# Side-chain changes at an antibody interface with a bacterial CPCC domain

A phenylalanine, its bulky ring next to a lysine in a helical stretch, is the most distinctive residue of the site examined here. The target is a bacterial cysteine-rich CPCC domain-containing protein, and the binder is an antibody Fv.

Target sequence: MNYACPCCGYLTFDEKPCGSFEICPVCYWEDDNIQNDNPTRKGGANGVCLNEAKKNFAKFGAIKVEFVKTVRKPLPEESSRSID

Starting Fv: VH: EVKLHQSGAELVNPGASVKISCKAPGYNLIIIVLEWVKQRPGHGLEWIGEIFQYEDEINYNEKFKDKATFTADTSSNTAYMQLSSLTSDDSAVYYCAKQVPFYWGQGTTVTVSS VL: DIELTQSPSSMYASLGERVTITCKASQDIDNDLNWFQQKPGKSPKTLIYHTNILDDGVPSRFSGSGSGQDYSLIISSLEFEDMGIYYCLQDYSDHETFGGGTKLELK

In silico complex, binder last:
Amino acid sequence: MNYACPCCGYLTFDEKPCGSFEICPVCYWEDDNIQNDNPTRKGGANGVCLNEAKKNFAKFGAIKVEFVKTVRKPLPEESSRSID
Amino acid sequence: EVKLHQSGAELVNPGASVKISCKAPGYNLIIIVLEWVKQRPGHGLEWIGEIFQYEDEINYNEKFKDKATFTADTSSNTAYMQLSSLTSDDSAVYYCAKQVPFYWGQGTTVTVSS
Amino acid sequence: DIELTQSPSSMYASLGERVTITCKASQDIDNDLNWFQQKPGKSPKTLIYHTNILDDGVPSRFSGSGSGQDYSLIISSLEFEDMGIYYCLQDYSDHETFGGGTKLELK
């Protein structure tokens, strides 16, 4: 079962994102649980905080401009989001 | 390539309301930012507002806050814009569009007759 | 509200000509500027987002540049299919605004 990326919300993680350092192929967010849990924290794996990464993804499709050509569009199966 | 699909043209009386639908096949409405845009015949594009359910955000252009209401039905993956108290100034083509990147629906023509 | 002023409002150009369309914002919008093309009777089509990122499937003759308040859309060599109306949109603020449009016609 795939899990939602903390940044883009697509189901791109094969484990619950709690510090695996797995990288989302859609937005390039690296699963750093300190940054996941502290959305204003800029220090960590990603070089931007989670709040800024979300804004960047909404505007140009990646956490930073330099990754726009590296990321891919979500797959159809990644677009479903389970919310309890 | 997946495109947004809007409901068909509407011919309505002044003072009535209309509800325009926008389906987003291949996208989850909760995690996309959905835009609503107006274009009167022979005029440019005018931003009505946006809805982004993931962040509990609805932003209206102040000009339209008493005219337009955005809702969404996640079970049918359909977004709606209701236009109320229609006048001839509301006769236009209305678009929905998703951000990241901006992909547009085909438009819904609303014609307010007398 | 952030105002966008497009220039020119309309223009004629010849096939193969380099075309430049400008969009000036009333304040710094930090590269949050998008470009769309609209042909008669059709919905708008995305060309460029975030100043200079070309959307998939858009011909490489289209490019964008700018920063701060001043942005440009460039068509390096005009083709017949490029006729239409071009719009800029800022998504810097939570109140987004469009430019007034630029109508591009063949000479």

All structures and binding outcomes here come from computational prediction, and none has been measured experimentally. The prefixes H: and L: mark the antibody's heavy and light chains, each numbered sequentially, and unprefixed residues belong to the target. Each candidate is made from and compared with the template, the best design so far.

## 1. H:Tyr54Gln

H:Tyr54, in CDR-H2, only grazes Cys5, Pro6, Cys7 and Lys54. With glutamine in its place, predicted binding is essentially unchanged, and the template stays. The new side chain brushes Cys7, Cys8 and Gly9, so one loose contact appears to replace another.

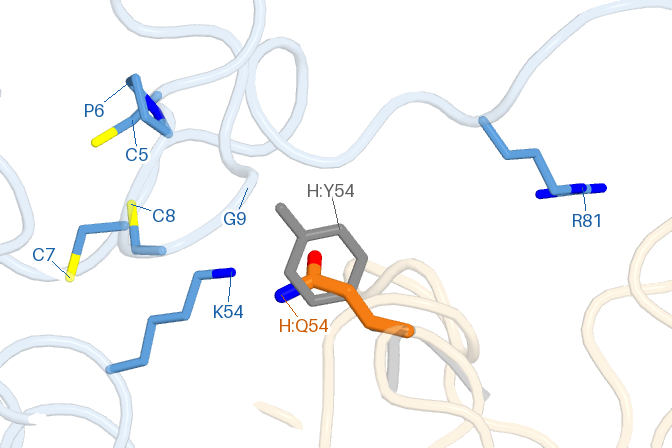
H:Tyr54Gln near the Cys5 to Gly9 loop and Lys54, with the old side chain gray, the new one orange and target residues blue. Here and below, any dashes link polar atoms that lie close in one sampled model; the description keeps to bonds found in a majority of the models.

## 2. H:Tyr54Trp

The same lightly engaged tyrosine becomes tryptophan. Predicted affinity increases, and this candidate becomes the template. The indole lies against Cys7, Cys8, Gly9 and Lys54. Its broad face probably spans the distance between the cysteine loop and the helix better than tyrosine or glutamine does.

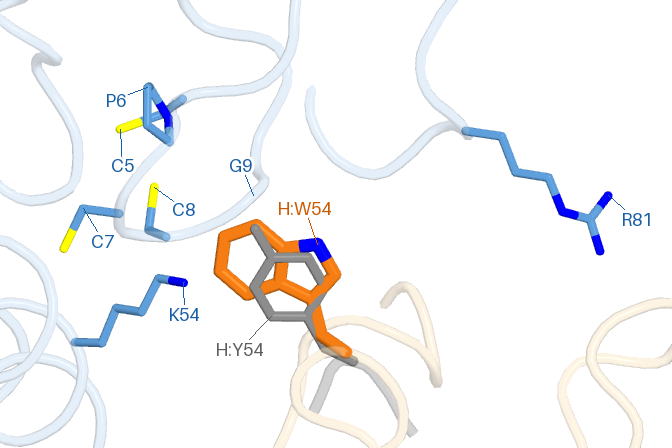
H:Tyr54Trp with the Cys5 to Gly9 loop, Lys54 and Arg81.

## 3. H:Trp54Tyr/H:Glu55Trp

This pair removes the indole from the cysteine loop and puts one next door, where H:Glu55 rests on Lys54 and forms a salt bridge with it. Predicted binding is weaker, so the template is kept.

H:Tyr54 hydrogen-bonds to the Pro6 backbone, and H:Trp55 touches Lys54 without pairing with its charge. H:Asn28 also loses a hydrogen bond to the Ser79 backbone, and H:Val100 leaves Phe60. Given candidate 2, the return to tyrosine may explain the decline, leaving the effect of H:Trp55 uncertain.

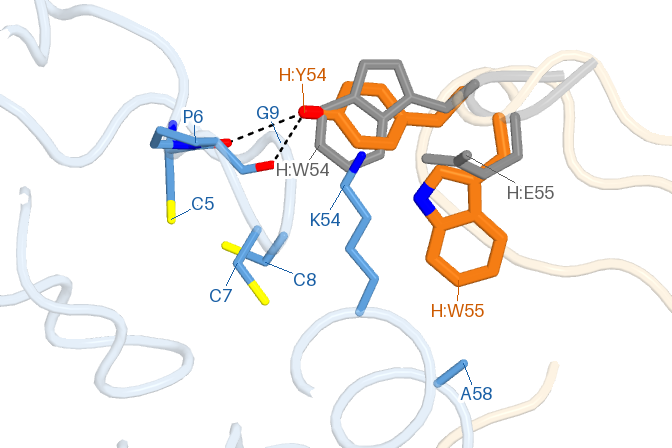
H:Trp54Tyr/H:Glu55Trp with the Cys5 to Gly9 loop, Lys54 and Ala58.

## 4. H:Tyr27Arg/H:Gln99Val

H:Tyr27 in CDR-H1 lies at the edge of Ser79, and H:Gln99 in CDR-H3 makes only glancing contact with Ala58. Replacing both is expected to hurt greatly, and neither change is kept. No reliable bound structure emerges. Such faint contacts do not explain the loss, although either residue might support the shape of its own loop.

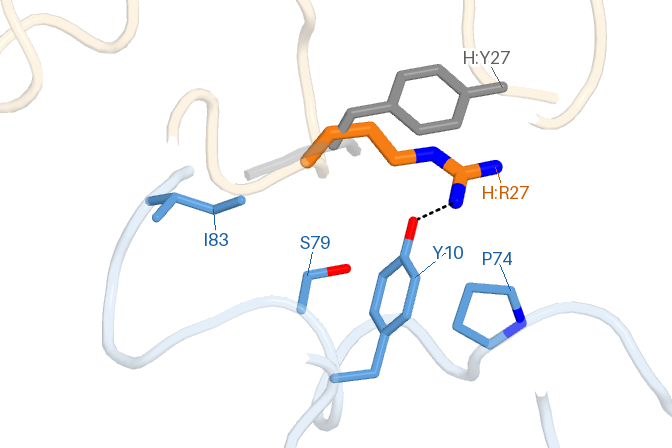
H:Tyr27Arg with Tyr10, Pro74, Ser79 and Ile83.

## 5. L:Tyr49Glu

The framework residue L:Tyr49 sets its ring against Phe60. With glutamate there, predicted affinity decreases sharply, and the change is dropped. The Fv can no longer be placed with confidence, plausibly because a carboxylate is a poor substitute for an aromatic ring beside a nonpolar side chain.

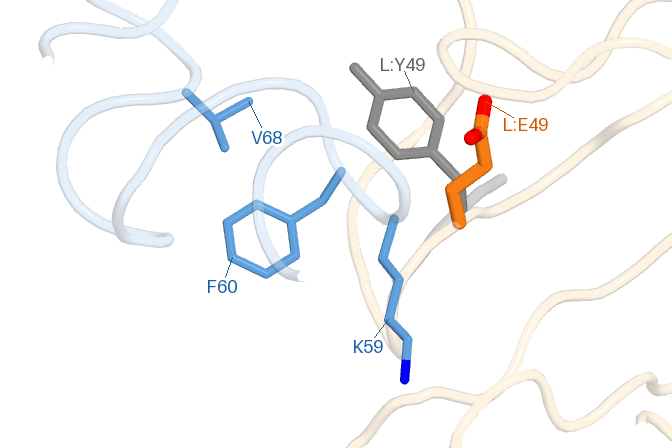
L:Tyr49Glu with Lys59, Phe60 and Val68.

## 6. L:Ile53Ala

In CDR-L2, L:Ile53 makes a hydrophobic contact with Val68. Shortening it to alanine leaves predicted binding far weaker, and the template stands. The bound arrangement is uncertain, but a lone methyl group is probably too short to reach the valine.

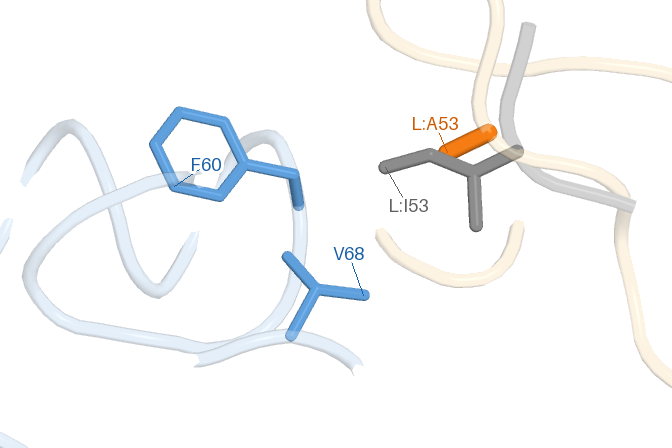
L:Ile53Ala with Phe60 and Val68.

## 7. H:Ile31Tyr

H:Ile31, in CDR-H1, sits against Gly9 and Tyr10. Tyrosine here is expected to hurt badly and is not retained. There is no dependable structure to inspect. Because glycine lets a neighbor approach the backbone closely, the longer, rigid ring may simply lack room.

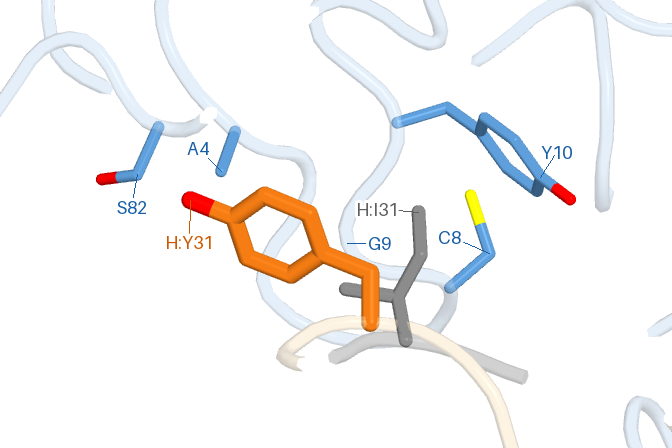
H:Ile31Tyr with Ala4, Cys8, Gly9, Tyr10 and Ser82.

## 8. H:Glu55Tyr/L:His50Phe

Tyrosine replaces the glutamate paired with Lys54, while phenylalanine replaces the CDR-L2 histidine that touches Phe60 and Val65. Predicted affinity decreases steeply, and both changes are discarded. The model settles on no trustworthy complex. Either new ring could fit poorly, and the paired test cannot say which.

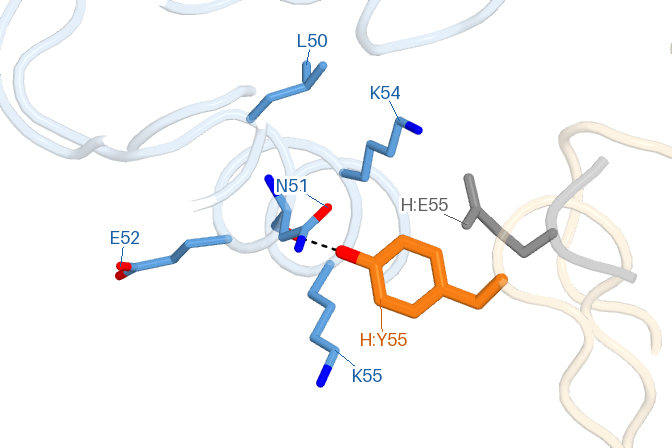
H:Glu55Tyr with Leu50, Asn51, Glu52, Lys54 and Lys55.

## 9. H:Tyr103Leu/L:Tyr49Phe

H:Tyr103 in CDR-H3 hydrogen-bonds to Lys73, and L:Tyr49 leans on Phe60. Changing both leaves predicted binding about level, so the template remains.

H:Leu103 finds no lasting partner and H:Val100 loses contact with Phe60, but L:Phe49 still meets that ring. Unless the changes offset each other, the hydrogen bond to Lys73 is dispensable. Alongside candidate 5, this suggests that L:49 needs its ring more than its hydroxyl.

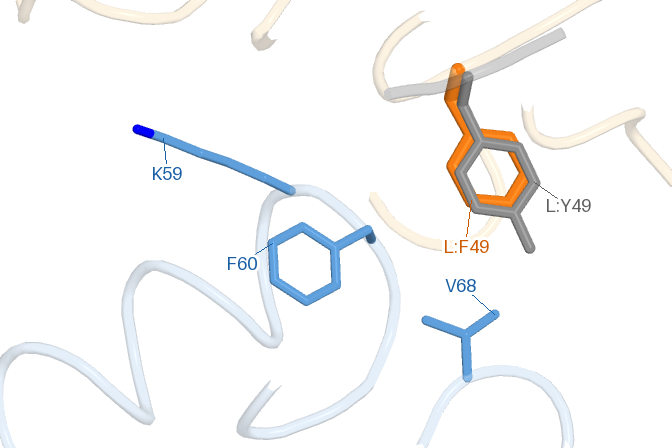
L:Tyr49Phe with Lys59, Phe60 and Val68.

## 10. H:Glu55Leu/L:Ile53Leu

Leucine replaces both the glutamate that bridges to Lys54 and the isoleucine that contacts Val68. Predicted binding is much stronger, and the pair enters the template.

L:Leu53 preserves the Val68 contact, while H:Leu55 settles against Asn51, Lys54 and Lys55. H:Trp54 gains hydrogen bonds to the Cys7 backbone and, through its own backbone, to Lys54. H:Glu57 forms a salt bridge with Lys55, whereas H:Asn28 loses its bond to Ser79.

Lysine has a long hydrocarbon stem, and covering two such stems with leucine may seat CDR-H2 better than the original charge pair does. Neither change is tested alone, however, so the credit belongs to both together.

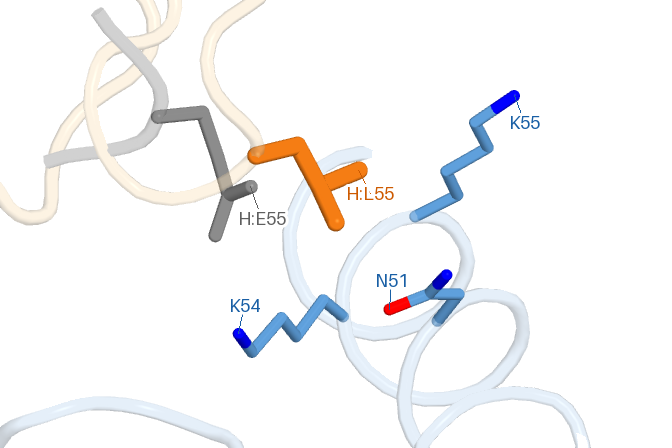
H:Glu55Leu with Asn51, Lys54 and Lys55.

## 11. L:Asp32Glu

L:Asp32, in CDR-L1, lies along Lys59 and pairs with its charge. Lengthening it to glutamate has no clear effect on predicted affinity and is not carried forward. Both interactions persist. L:Asp91 gains contact with Lys59, and H:Val100 trades its packing on Ala58 for a backbone hydrogen bond. The flexible lysine seems to accommodate either acid.

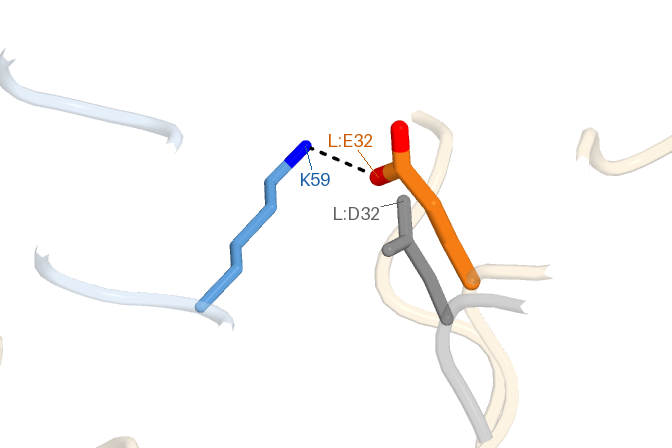
L:Asp32Glu with Lys59.

## 12. H:Val33Ile

This change adds one carbon to a CDR-H1 valine that scarcely reaches Ala58. Predicted binding holds steady, as does the template. H:Ile33 now rests on Ala58, and H:Phe52 meets Lys55. Meanwhile, H:Val100 loses its contact with Ala58, H:Ile31 that with Gly9, and H:Trp54 its backbone bond to Lys54. The gains and losses apparently cancel.

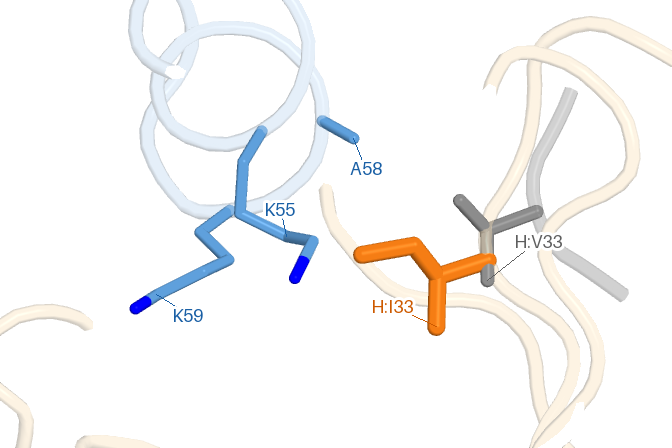
H:Val33Ile with Lys55, Ala58 and Lys59.

## 13. H:Val100Gly

H:Val100 in CDR-H3 presses against Ala58, Lys59 and Phe60, and glycine removes its side chain entirely. The change is expected to help and joins the template.

H:Gly100 forms a backbone-to-backbone hydrogen bond with Ala58, and H:Gln99 gains contact with Lys59, though L:His50 leaves Val65. Glycine probably lets the loop fit more closely against the helix. The hydrogen bond alone is an incomplete explanation, since valine also forms one in candidate 11 without a clear benefit.

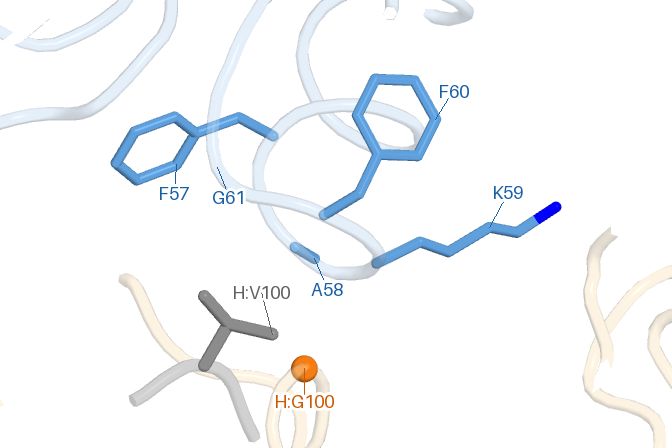
H:Val100Gly with the stretch from Phe57 to Gly61.

## 14. H:Trp54Leu

Leucine replaces the tryptophan that hydrogen-bonds to the Cys7 backbone and covers Cys8, Gly9 and Lys54. Predicted affinity decreases, so tryptophan stays. H:Leu54 keeps only the Lys54 contact, while L:His50 regains Val65. Leucine offers neither the indole's breadth nor its NH donor, which likely explains its failure to engage the cysteine loop.

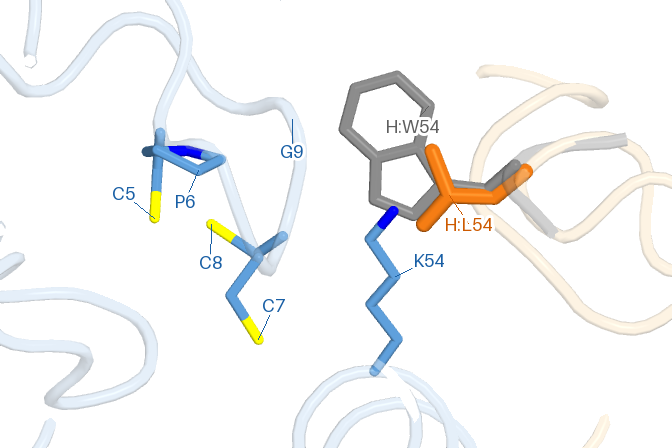
H:Trp54Leu with the Cys5 to Gly9 loop and Lys54.

## 15. L:Tyr92Leu

L:Tyr92, in CDR-L3, only skims Lys59. With leucine, predicted binding is much the same, and the template is unaltered. The backbone hydrogen bond to Lys59 shifts from L:Asp91 to L:Leu92, and L:His50 touches Val65 again. The side chain at L:92 therefore seems to matter little.

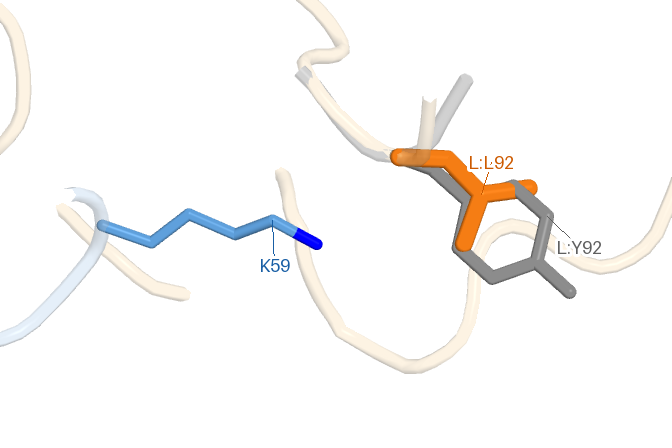
L:Tyr92Leu with Lys59.

## The resulting design and what the target favors

The best design is candidate 13, carrying H:Tyr54Trp/H:Glu55Leu/H:Val100Gly/L:Ile53Leu. Its interface is modelled with confidence, and its predicted binding is far stronger than that of the starting Fv.

Final Fv: VH: EVKLHQSGAELVNPGASVKISCKAPGYNLIIIVLEWVKQRPGHGLEWIGEIFQWLDEINYNEKFKDKATFTADTSSNTAYMQLSSLTSDDSAVYYCAKQGPFYWGQGTTVTVSS VL: DIELTQSPSSMYASLGERVTITCKASQDIDNDLNWFQQKPGKSPKTLIYHTNLLDDGVPSRFSGSGSGQDYSLIISSLEFEDMGIYYCLQDYSDHETFGGGTKLELK

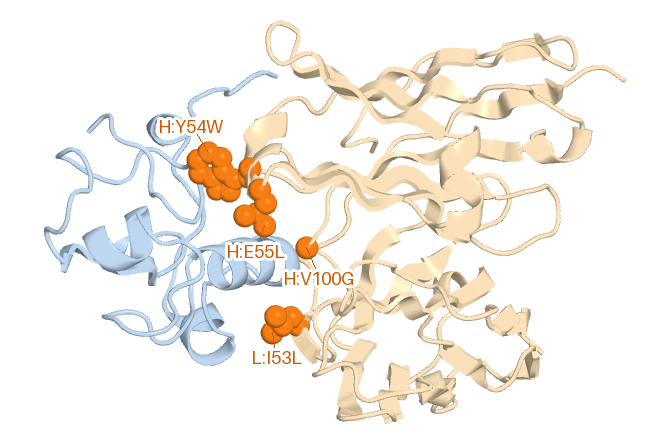
The final complex, with the target pale blue, the binder pale orange and side chains that differ from the start as orange spheres.

On the heavy chain, the predictions favor tryptophan at H:54, spanning the cysteine loop and Lys54, and a compact hydrophobic residue such as isoleucine at H:31, over Gly9 and Tyr10. Leucine at H:55, favored together with L:Leu53, covers the helix at Asn51, Lys54 and Lys55, while H:Glu57 supplies a complementary charge. At H:100 they favor glycine, whose backbone meets that of Ala58.

On the light chain, they favor an aromatic ring at L:49 against Phe60 and leucine or isoleucine at L:53 against Val68. Either acid at L:32 can pair with Lys59. L:His50 on Phe60 and the salt bridge from L:Asp56 to Lys73 persist in the final model, though neither is tested alone.

The predictions argue against smaller residues at H:54, tyrosine at H:31, an acid at L:49 and alanine at L:53. Aromatic rings at H:55 or L:50, and replacing H:Tyr27 or H:Gln99, also warrant caution, although that evidence comes only from paired changes.